The binder covered a surface made of a helix rich in acidic side chains, the loop after it, and the neighbouring N-terminus and strands. The target was a type II toxin-antitoxin system RelE/ParE family toxin from Pseudomonadota, and the binder was an antibody Fv. All structures and outcomes here were computed predictions, and real binding may differ.

Target sequence: MIFIETPIFTEDVKELLSDEEYAEFQEYLADNPLAGDVIQQTGGLRKVRWSFQGKGKRGSVRIIYYYVTPASQIRLLLIYKKVFKMI

Starting design: VH: EVQLLESGGGLVQPGGSLRLSCAASGFTFSNYRMSWVRQAPGKGLEWVSSIYSSIGNTYYADSVKGRFTISRDNSKNTLYLQMNSLRAEDTAVYYCARHIIINDVNTAGMDVWGQGTTVTVSS VL: QAVLTQPASLSASPGASASLTCTLRSGIRVRRRNIYWYQQKPGSPPQYLLRYSADGSKQQGSGVPSRFSGSKDASANAGILLISGLQSEDEADYYCMIRRIFVKVFGGGTKLTVL

Folding the sequences together gives this model.
């Protein structure tokens, strides 16, 4: 399994996950590459929710990725927190 | 019948080399990730190496990295393990194993195993 | 500091149940792992039993009886292989396995004796 990050993902993952939390996510996704829901009309982009507990708080992130079956590659495009609804 | 048959084991001195082969039959070999798993006498299982089906990405246990080379020839339905700079601790039965495909994805699980070939590294 | 720890041996009576544990090292959470289980009888290669997935789903190996099942004990950070209705042919060594990013790691194995 090969992981390829966009520059935006590389920067944002460092702010959102500890190195240990990110390693745990990579181990999970390597063994479950189809875990994310397919985003319709994107040509196979997937969205997975990853819950974490670290740095004294709980939360979750959304990760947008693409699995390239012939090459066994995971391309990590975006990581972000849920946008809260305005009242 | 899905079958894997290892060969090429034997007695070798420390620092020597061996090449193991695994002949596959009864399935489309080129679709499957393949692995070598070894078991020292009276010991548990140890994963050694894996090779991917299409592009042939290779992965190794730290204990063999730089000394062993996994390869495959899809036209001959054969998996190989080139073992160089052999050590006494490499003494084991070496199994060839096929990974399980679930929903068109090769998983880490290994459902078909050969009978194994014995490598003994001794002075 | 083993990645996976299994008890060396376990005994149980015919017809009873055996619960085989596979404990993950601190820092590796069982809840987020697929746990793979193998059976090995003397003189034979390993046989795949089942996978218990991170999402709680199970994939049974071909021909593996339904009396073999998987679960997890999150409080113990352990995967569990449950064998119900034990039969004499269940006497074997049992290995758990997990995937890390690039490598596969086996437990040390448990010898199950059926008395």
């Amino acid at each position: 399994m090969i992981f390829i990050e966009t520059p935006i993902f590389t920067e944002d993952v460092k702010e959102l996950l500890s190195d240990e939390e990110y390693a745990e996510f990579q181990e999970y996704l390597a063994d479950n590459p189809l875990a994310g829901d397919v985003i319709q009309q994107t040509g196979g982009l997937r969205k997975v929710r990853w819950s974490f507990q670290g740095k004294g708080k709980r939360g979750s992130v959304r990760i947008i990725y693409y699995y390239v079956t012939p090459a066994s590659q995971i391309r990590l495009l975006l990581i972000y927190k849920k946008v809260f609804k305005m009242i | 019948e899905v079958q894997l048959l290892e060969s090429g084991g034997g007695l070798v001195q420390p620092g020597g080399s061996l090449r193991l082969s695994c002949a596959a039959s009864g399935f489309t070999f080129s679709n499957y990730r393949m692995s070598w798993v070894r078991q020292a006498p009276g010991k548990g299982l140890e994963w050694v190496s894996s090779i991917y089906s299409s592009i042939g990405n290779t992965y190794y246990a730290d204990s063999v990295k730089g000394r062993f080379t996994i390869s495959r020839d899809n036209s001959k339905n054969t998996l190989y393990l080139q073992m160089n700079s052999l050590r006494a601790e490499d003494t084991a039965v070496y199994y060839c194993a096929r990974h399980i495909i679930i929903n068109d994805v090769n998983t880490a699980g290994m459902d078909v195993w050969g009978q194994g070939t014995t490598v003994t590294v001794s002075s | 500091q083993a990645v996976l720890t299994q008890p060396a041996s376990l005994s149980a009576s015919p017809g009873a149940s055996a619960s085989l544990t596979c404990t993950l090292r601190s820092g590796i959470r069982v809840r987020r792992r697929n746990i793979y289980w193998y059976q090995q009888k003397p003189g034979s290669p390993p046989q795949y039993l089942l996978r218990y997935s991170a999402d709680g789903s199970k994939q049974q190996g071909s021909g593996v009886p339904s009396r073999f099942s998987g679960s997890k004990d999150a409080s113990a950070n352990a995967g569990i292989l449950l064998i119900s209705g034990l039969q004499s042919e269940d006497e074997a060594d049992y290995y758990c396995m997990i995937r890390r990013i690039f490598v596969k790691v086996f437990g040390g194995g448990t010898k199950l004796t059926v008395l």

H: and L: mark the binder's heavy and light chains, each numbered sequentially and not by an antibody scheme. Residues without a prefix belong to the target. Each design was made from, and compared with, the best one so far, called the reference.

## Design 1: L:R99

Replacing R with V at position L:99 made the design rank worse. This CDR-L3 arginine had hydrogen-bonded to the backbone of A30 and lain against A30 and D31 at the end of the helix. Valine's short, nonpolar side chain cannot make that bond, which may be why no reliable pose emerged.

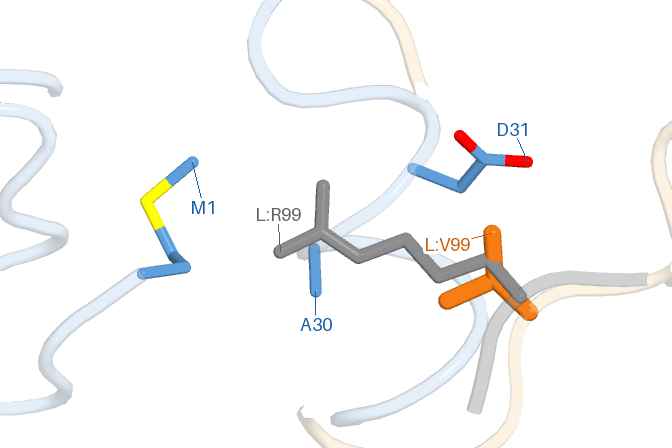
R to V at L:99 beside M1, A30 and D31, with the old side chain gray, the new one orange and target residues blue. These views use one predicted model apiece and draw its polar contacts as dashes; the text counts only contacts that most of the models share.

## Design 2: H:Y52

With Y to V at position H:52, the design ranked far worse. The tyrosine, in CDR-H2, had rested on M1 and S72 and hydrogen-bonded to the M1 backbone. The variant could not be placed with confidence, probably because valine offers neither the ring nor the hydroxyl.

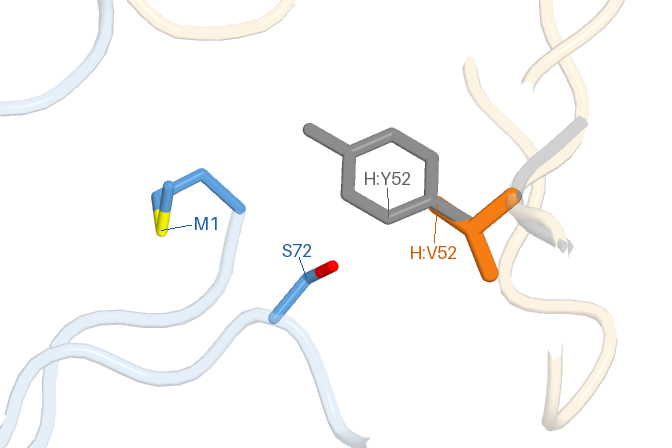
Y to V at H:52, overlaid on the earlier pose, with M1 and S72.

## Design 3: H:Y59 and L:I101

Combining Y to W at position H:59 with I to K at position L:101 ranked worse. H:Y59 had hydrogen-bonded to the M1 backbone, while L:I101 in CDR-L3 had nestled against F3, Q26 and E27. The pose became uncertain, and this pair alone could not show which replacement was responsible.

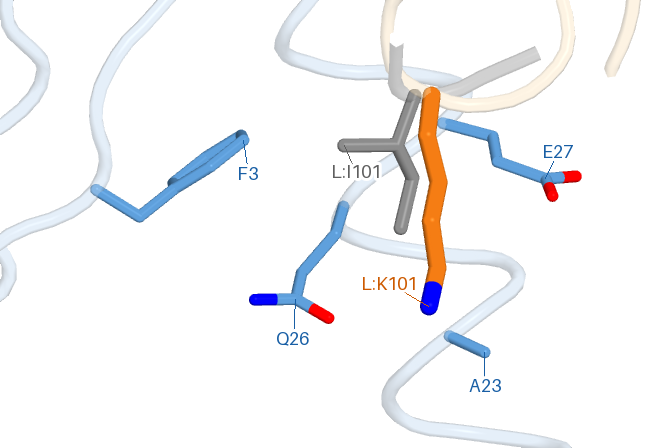
I to K at L:101, overlaid on the earlier pose, with F3, A23, Q26 and E27.

## Design 4: H:Y52 and H:D104

Y to R at position H:52, together with D to E at position H:104, ranked far worse. No dependable complex was predicted. H:D104 in CDR-H3 had only grazed T69, so losing the tyrosine's contacts with M1 and S72 seemed the likelier cause, although the two were not separated here.

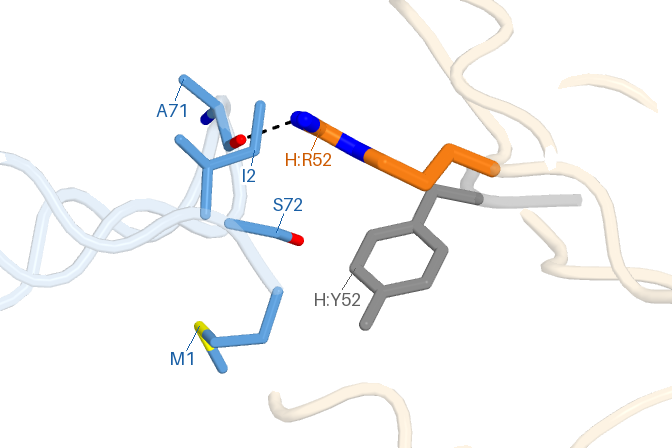
Y to R at H:52 among M1, I2, A71 and S72.

## Design 5: L:R33 and L:I101

A design carrying R to H at position L:33 and I to Y at position L:101 ranked far worse. Both original residues had touched E27, the arginine through a salt bridge. Histidine is shorter and mostly neutral, and tyrosine is bulkier than isoleucine, so either could have caused the failure to settle on a pose.

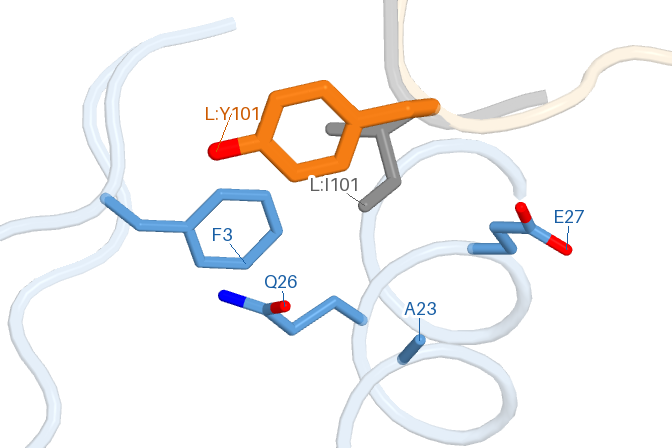
I to Y at L:101, superimposed on the earlier pose, with F3, A23, Q26 and E27.

## Design 6: L:N34

N to M at position L:34 left the ranking about the same, and the reference was retained. The CDR-L1 asparagine had hydrogen-bonded to D31 and N32. Methionine instead lay against E20 in a different pose, so the tie was no evidence that it could fill the asparagine's role.

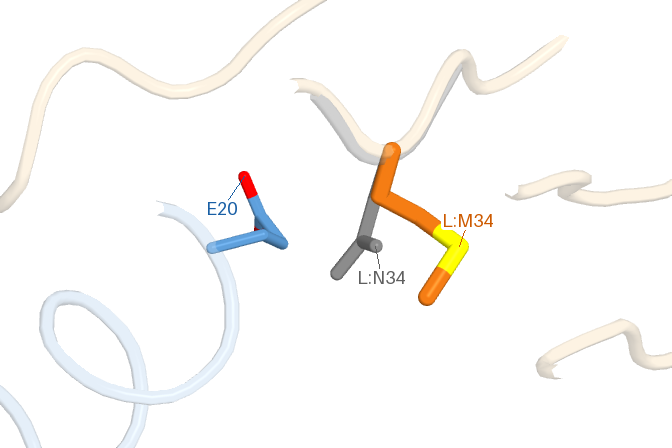
N to M at L:34 near E20, with the old binder overlaid on the new pose.

## Design 7: L:I101

After I to N at position L:101, the design ranked far worse. Isoleucine had supplied a nonpolar surface to F3, Q26 and E27. Asparagine is similar in size but polar, and presumably suited that patch poorly; its placement was unresolved.

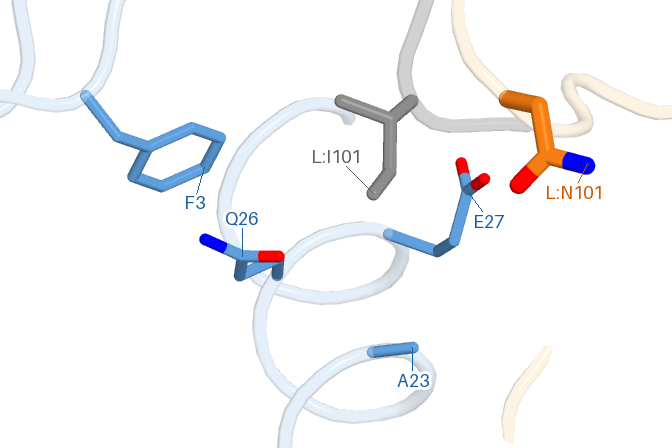
I to N at L:101 facing F3, A23, Q26 and E27.

## Design 8: L:N34

The replacement of N with T at position L:34 ranked far worse. No convincing pose remained. Threonine can form hydrogen bonds, but its shorter, branched side chain probably could not reach D31 and N32 as the amide had.

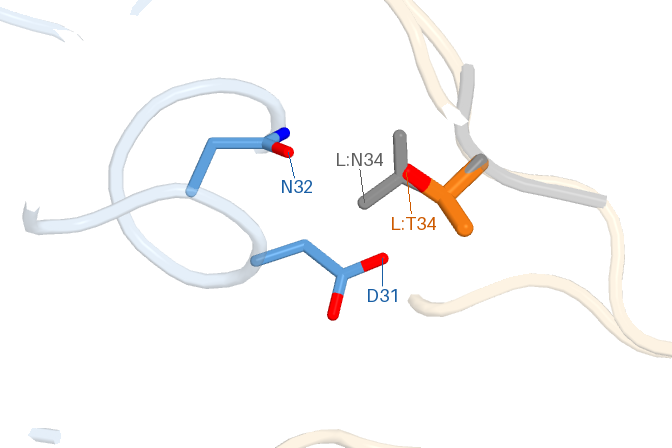
N to T at L:34, overlaid on the earlier pose, with D31 and N32.

## Design 9: H:Y52

Y to M at position H:52 ranked far worse. Methionine is hydrophobic but lacks the flat ring and hydroxyl that tyrosine had presented to M1 and S72. The complex became uncertain, suggesting that nonpolar bulk was not enough.

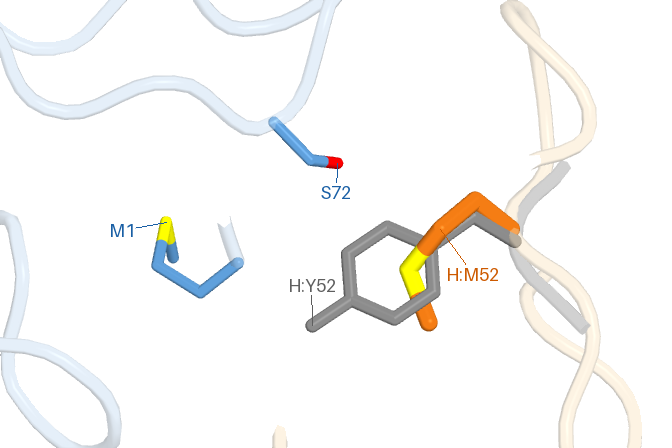
Y to M at H:52 beside M1 and S72.

## Design 10: L:I101

On its own, I to K at position L:101 ranked far worse. A charge where isoleucine had met F3 was plausibly unfavorable, and no trustworthy pose was found. Design 3 had suffered less with the same lysine plus H:W59, for reasons the contacts did not reveal.

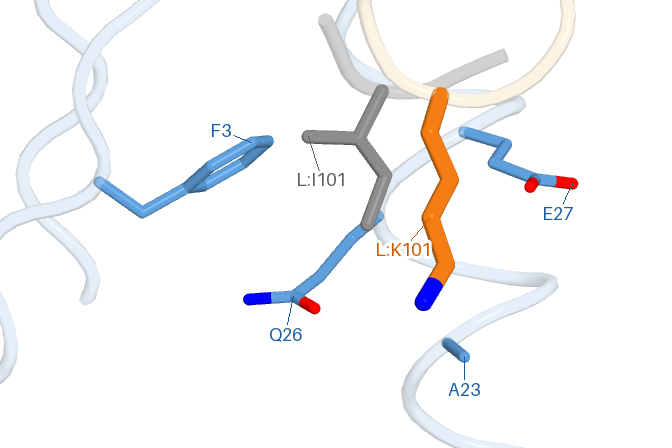
I to K at L:101 with F3, A23, Q26 and E27.

## Design 11: H:G56 and L:A54

G to D at position H:56 and A to F at position L:54 together ranked better, and both entered the reference. In CDR-L2, alanine had touched only Y28, whereas phenylalanine reached both Y28 and N32. Position H:56 made no stable target contact before or after.

Elsewhere, L:R32 gained contact with Y28, H:I55 left A71, and L:N34 lost its bond to the D31 backbone. The larger aromatic surface was a plausible source of the gain, but neither replacement was tested alone.

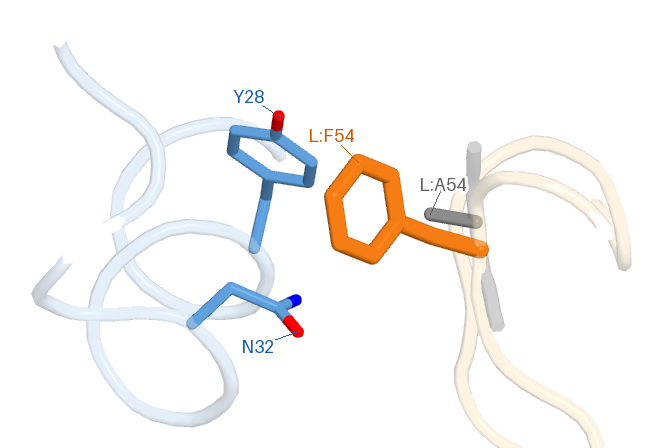
A to F at L:54 beside Y28 and N32.

## Design 12: H:Y52

Made singly in the new reference, Y to R at position H:52 ranked far worse. The tyrosine's fit against M1 and S72 gave way to an ill-defined complex, so a flexible, charged side chain appeared a poor substitute. This supported the reading of design 4.

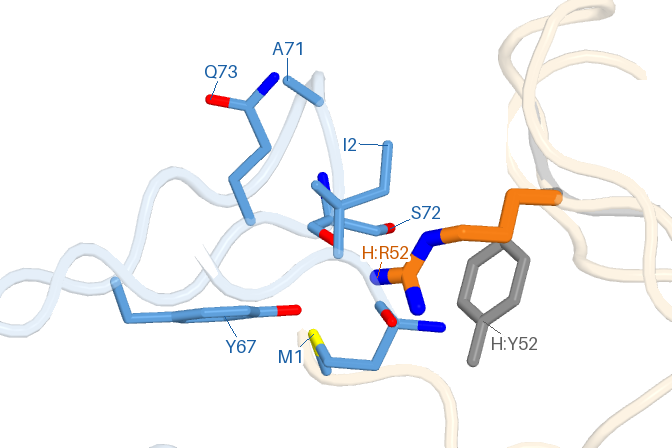
Y to R at H:52, overlaid on the earlier pose, with M1, I2, Y67, A71, S72 and Q73.

## Design 13: H:Y52

Changing Y to W at position H:52 gave a design that ranked far worse. Although tryptophan is aromatic, the binder found no reliable placement. Its larger ring and differently positioned donor probably could not reproduce tyrosine's packing and bond at M1.

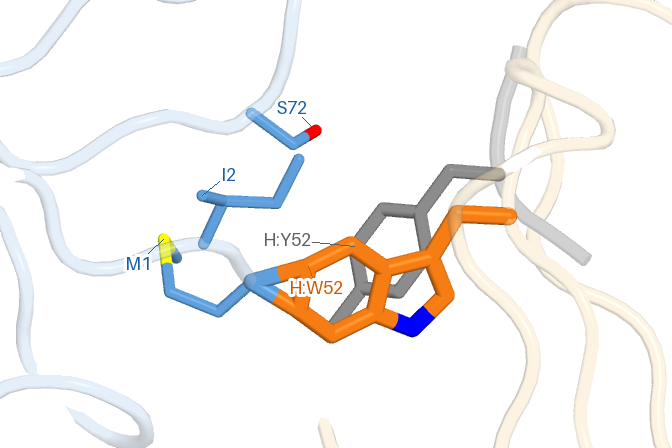
Y to W at H:52 near M1, I2 and S72.

## Design 14: L:I101

I to K at position L:101, now in the updated reference, ranked worse. Isoleucine had contacted A23, Q26 and E27; lysine kept only E27, with a backbone hydrogen bond. The contacts of H:Y59 with M1 and L:R32 with Y28 also disappeared, as did the bond from L:N34 to D31. The new bond apparently did not repay these losses.

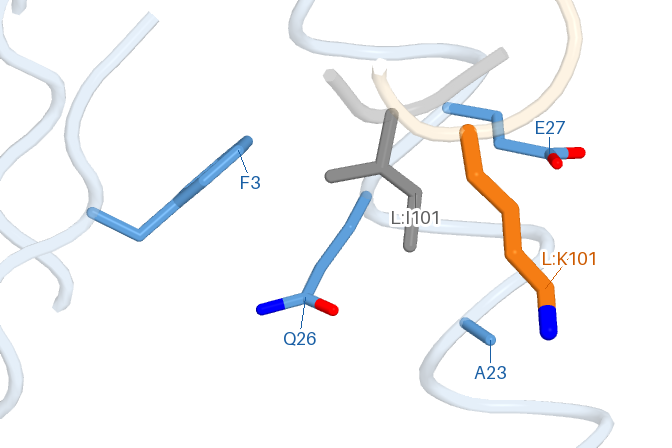
I to K at L:101 alongside F3, A23, Q26 and E27.

## Design 15: L:K104

With K to N at position L:104, the design ranked better and became the reference. Neither residue at this CDR-L3 position held a steady contact with the target, and L:R32 lost its packing against Y28. The contacts did not explain the gain.

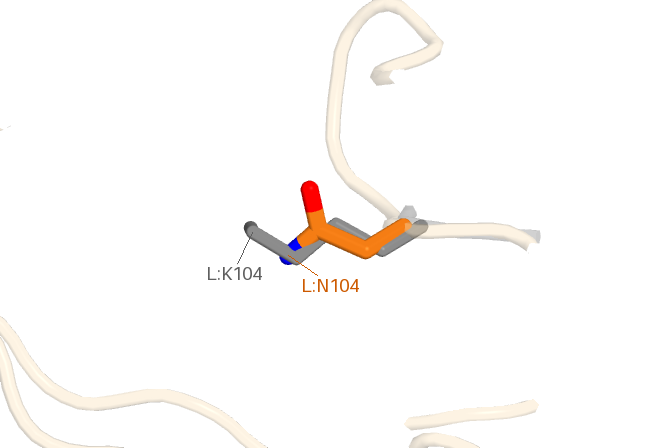
K to N at L:104, with no target residue near enough to draw.

## Design 16: L:R99

R to Q at position L:99 ranked worse. Glutamine preserved the hydrogen bond to the A30 backbone and the contact with D31, but no longer packed against A30. Taken with the valine result, this suggested that arginine's length, or its charge near acidic D31, mattered beyond that bond.

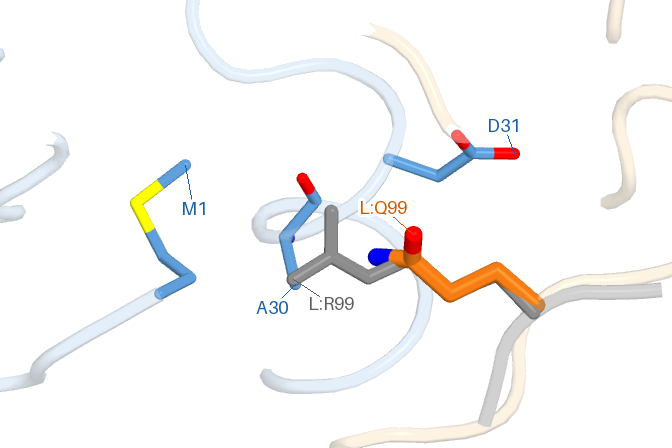
R to Q at L:99 beside M1, A30 and D31.

## Design 17: L:R29

Replacing R with N at position L:29 ranked better, and the change was kept. This CDR-L1 arginine had only brushed E24 and Q53, and asparagine brushed E24 alone. Such marginal contacts left the improvement unexplained.

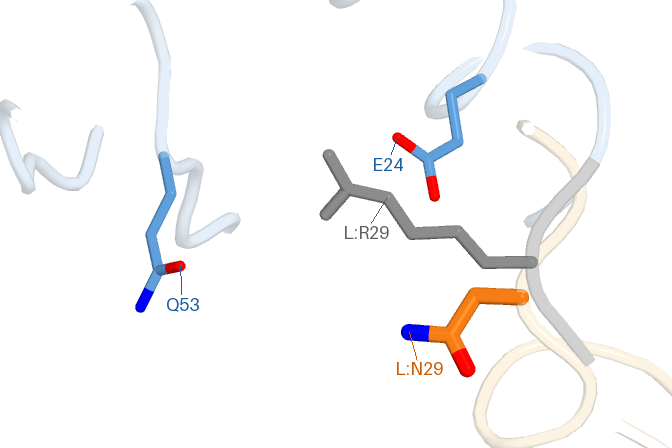
R to N at L:29 near E24 and Q53.

## Design 18: H:Y52

In this reference, Y to M at position H:52 ranked far worse. Methionine scarcely reached M1 and S72, and the hydrogen bond to M1 was gone. L:N34 regained its bond to the D31 backbone, evidently too little to compensate.

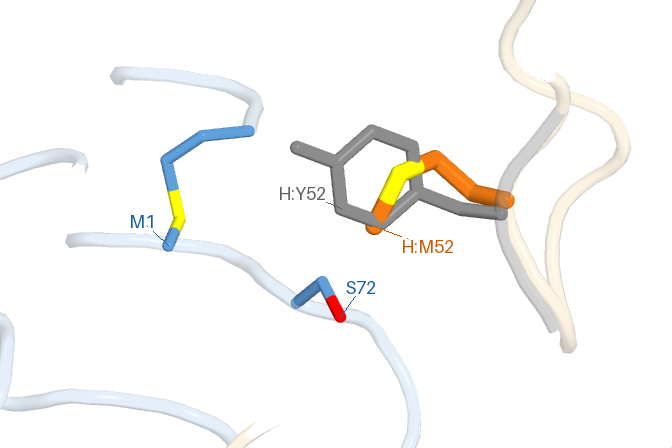
Y to M at H:52 with M1 and S72.

## The final design

The best overall was design 17: VH: EVQLLESGGGLVQPGGSLRLSCAASGFTFSNYRMSWVRQAPGKGLEWVSSIYSSIDNTYYADSVKGRFTISRDNSKNTLYLQMNSLRAEDTAVYYCARHIIINDVNTAGMDVWGQGTTVTVSS VL: QAVLTQPASLSASPGASASLTCTLRSGINVRRRNIYWYQQKPGSPPQYLLRYSFDGSKQQGSGVPSRFSGSKDASANAGILLISGLQSEDEADYYCMIRRIFVNVFGGGTKLTVL

It carried G to D at H:56, R to N at L:29, A to F at L:54 and K to N at L:104. It ranked far better than the start, and its interface was predicted with moderate confidence.

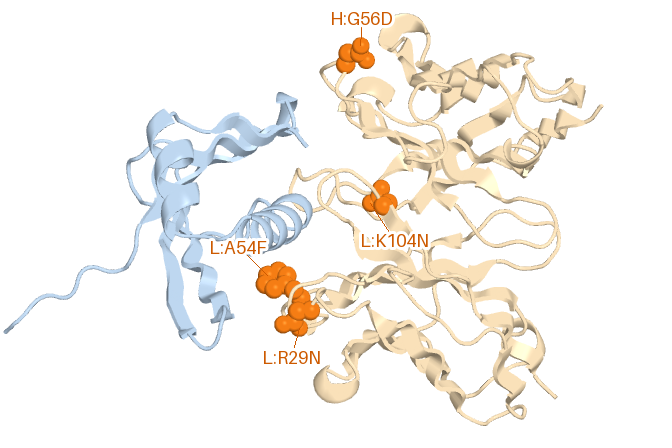
The whole final complex, with the target pale blue, the binder pale orange and side chains that differ from the start as orange spheres.

## What the predictions favored

At the target's N-terminus, the predictions favored tyrosine at H:52, which combined packing with a hydrogen bond to the M1 backbone. Along the helix, they favored nonpolar isoleucine at L:101, long, positive arginine at L:99 and an amide at L:34 for D31 and N32. An aromatic ring at L:54 covered Y28 and N32, though its benefit was seen only alongside H:D56.

The final model also had salt bridges from L:R33 and L:R100 to E27 and from L:R32 to E24, hydrogen bonds from H:Y59 to M1 and L:Y36 to D31, and H:V105 against P33 and L34. None of these was tested in isolation. Despite the acidic helix, positive charge was not favored everywhere: asparagine ranked better at the peripheral L:29 and L:104.

The replacements to avoid, by these predictions, were V, R, M or W at H:52, polar N or charged K at L:101, the shorter, neutral V or Q at L:99, and T at L:34.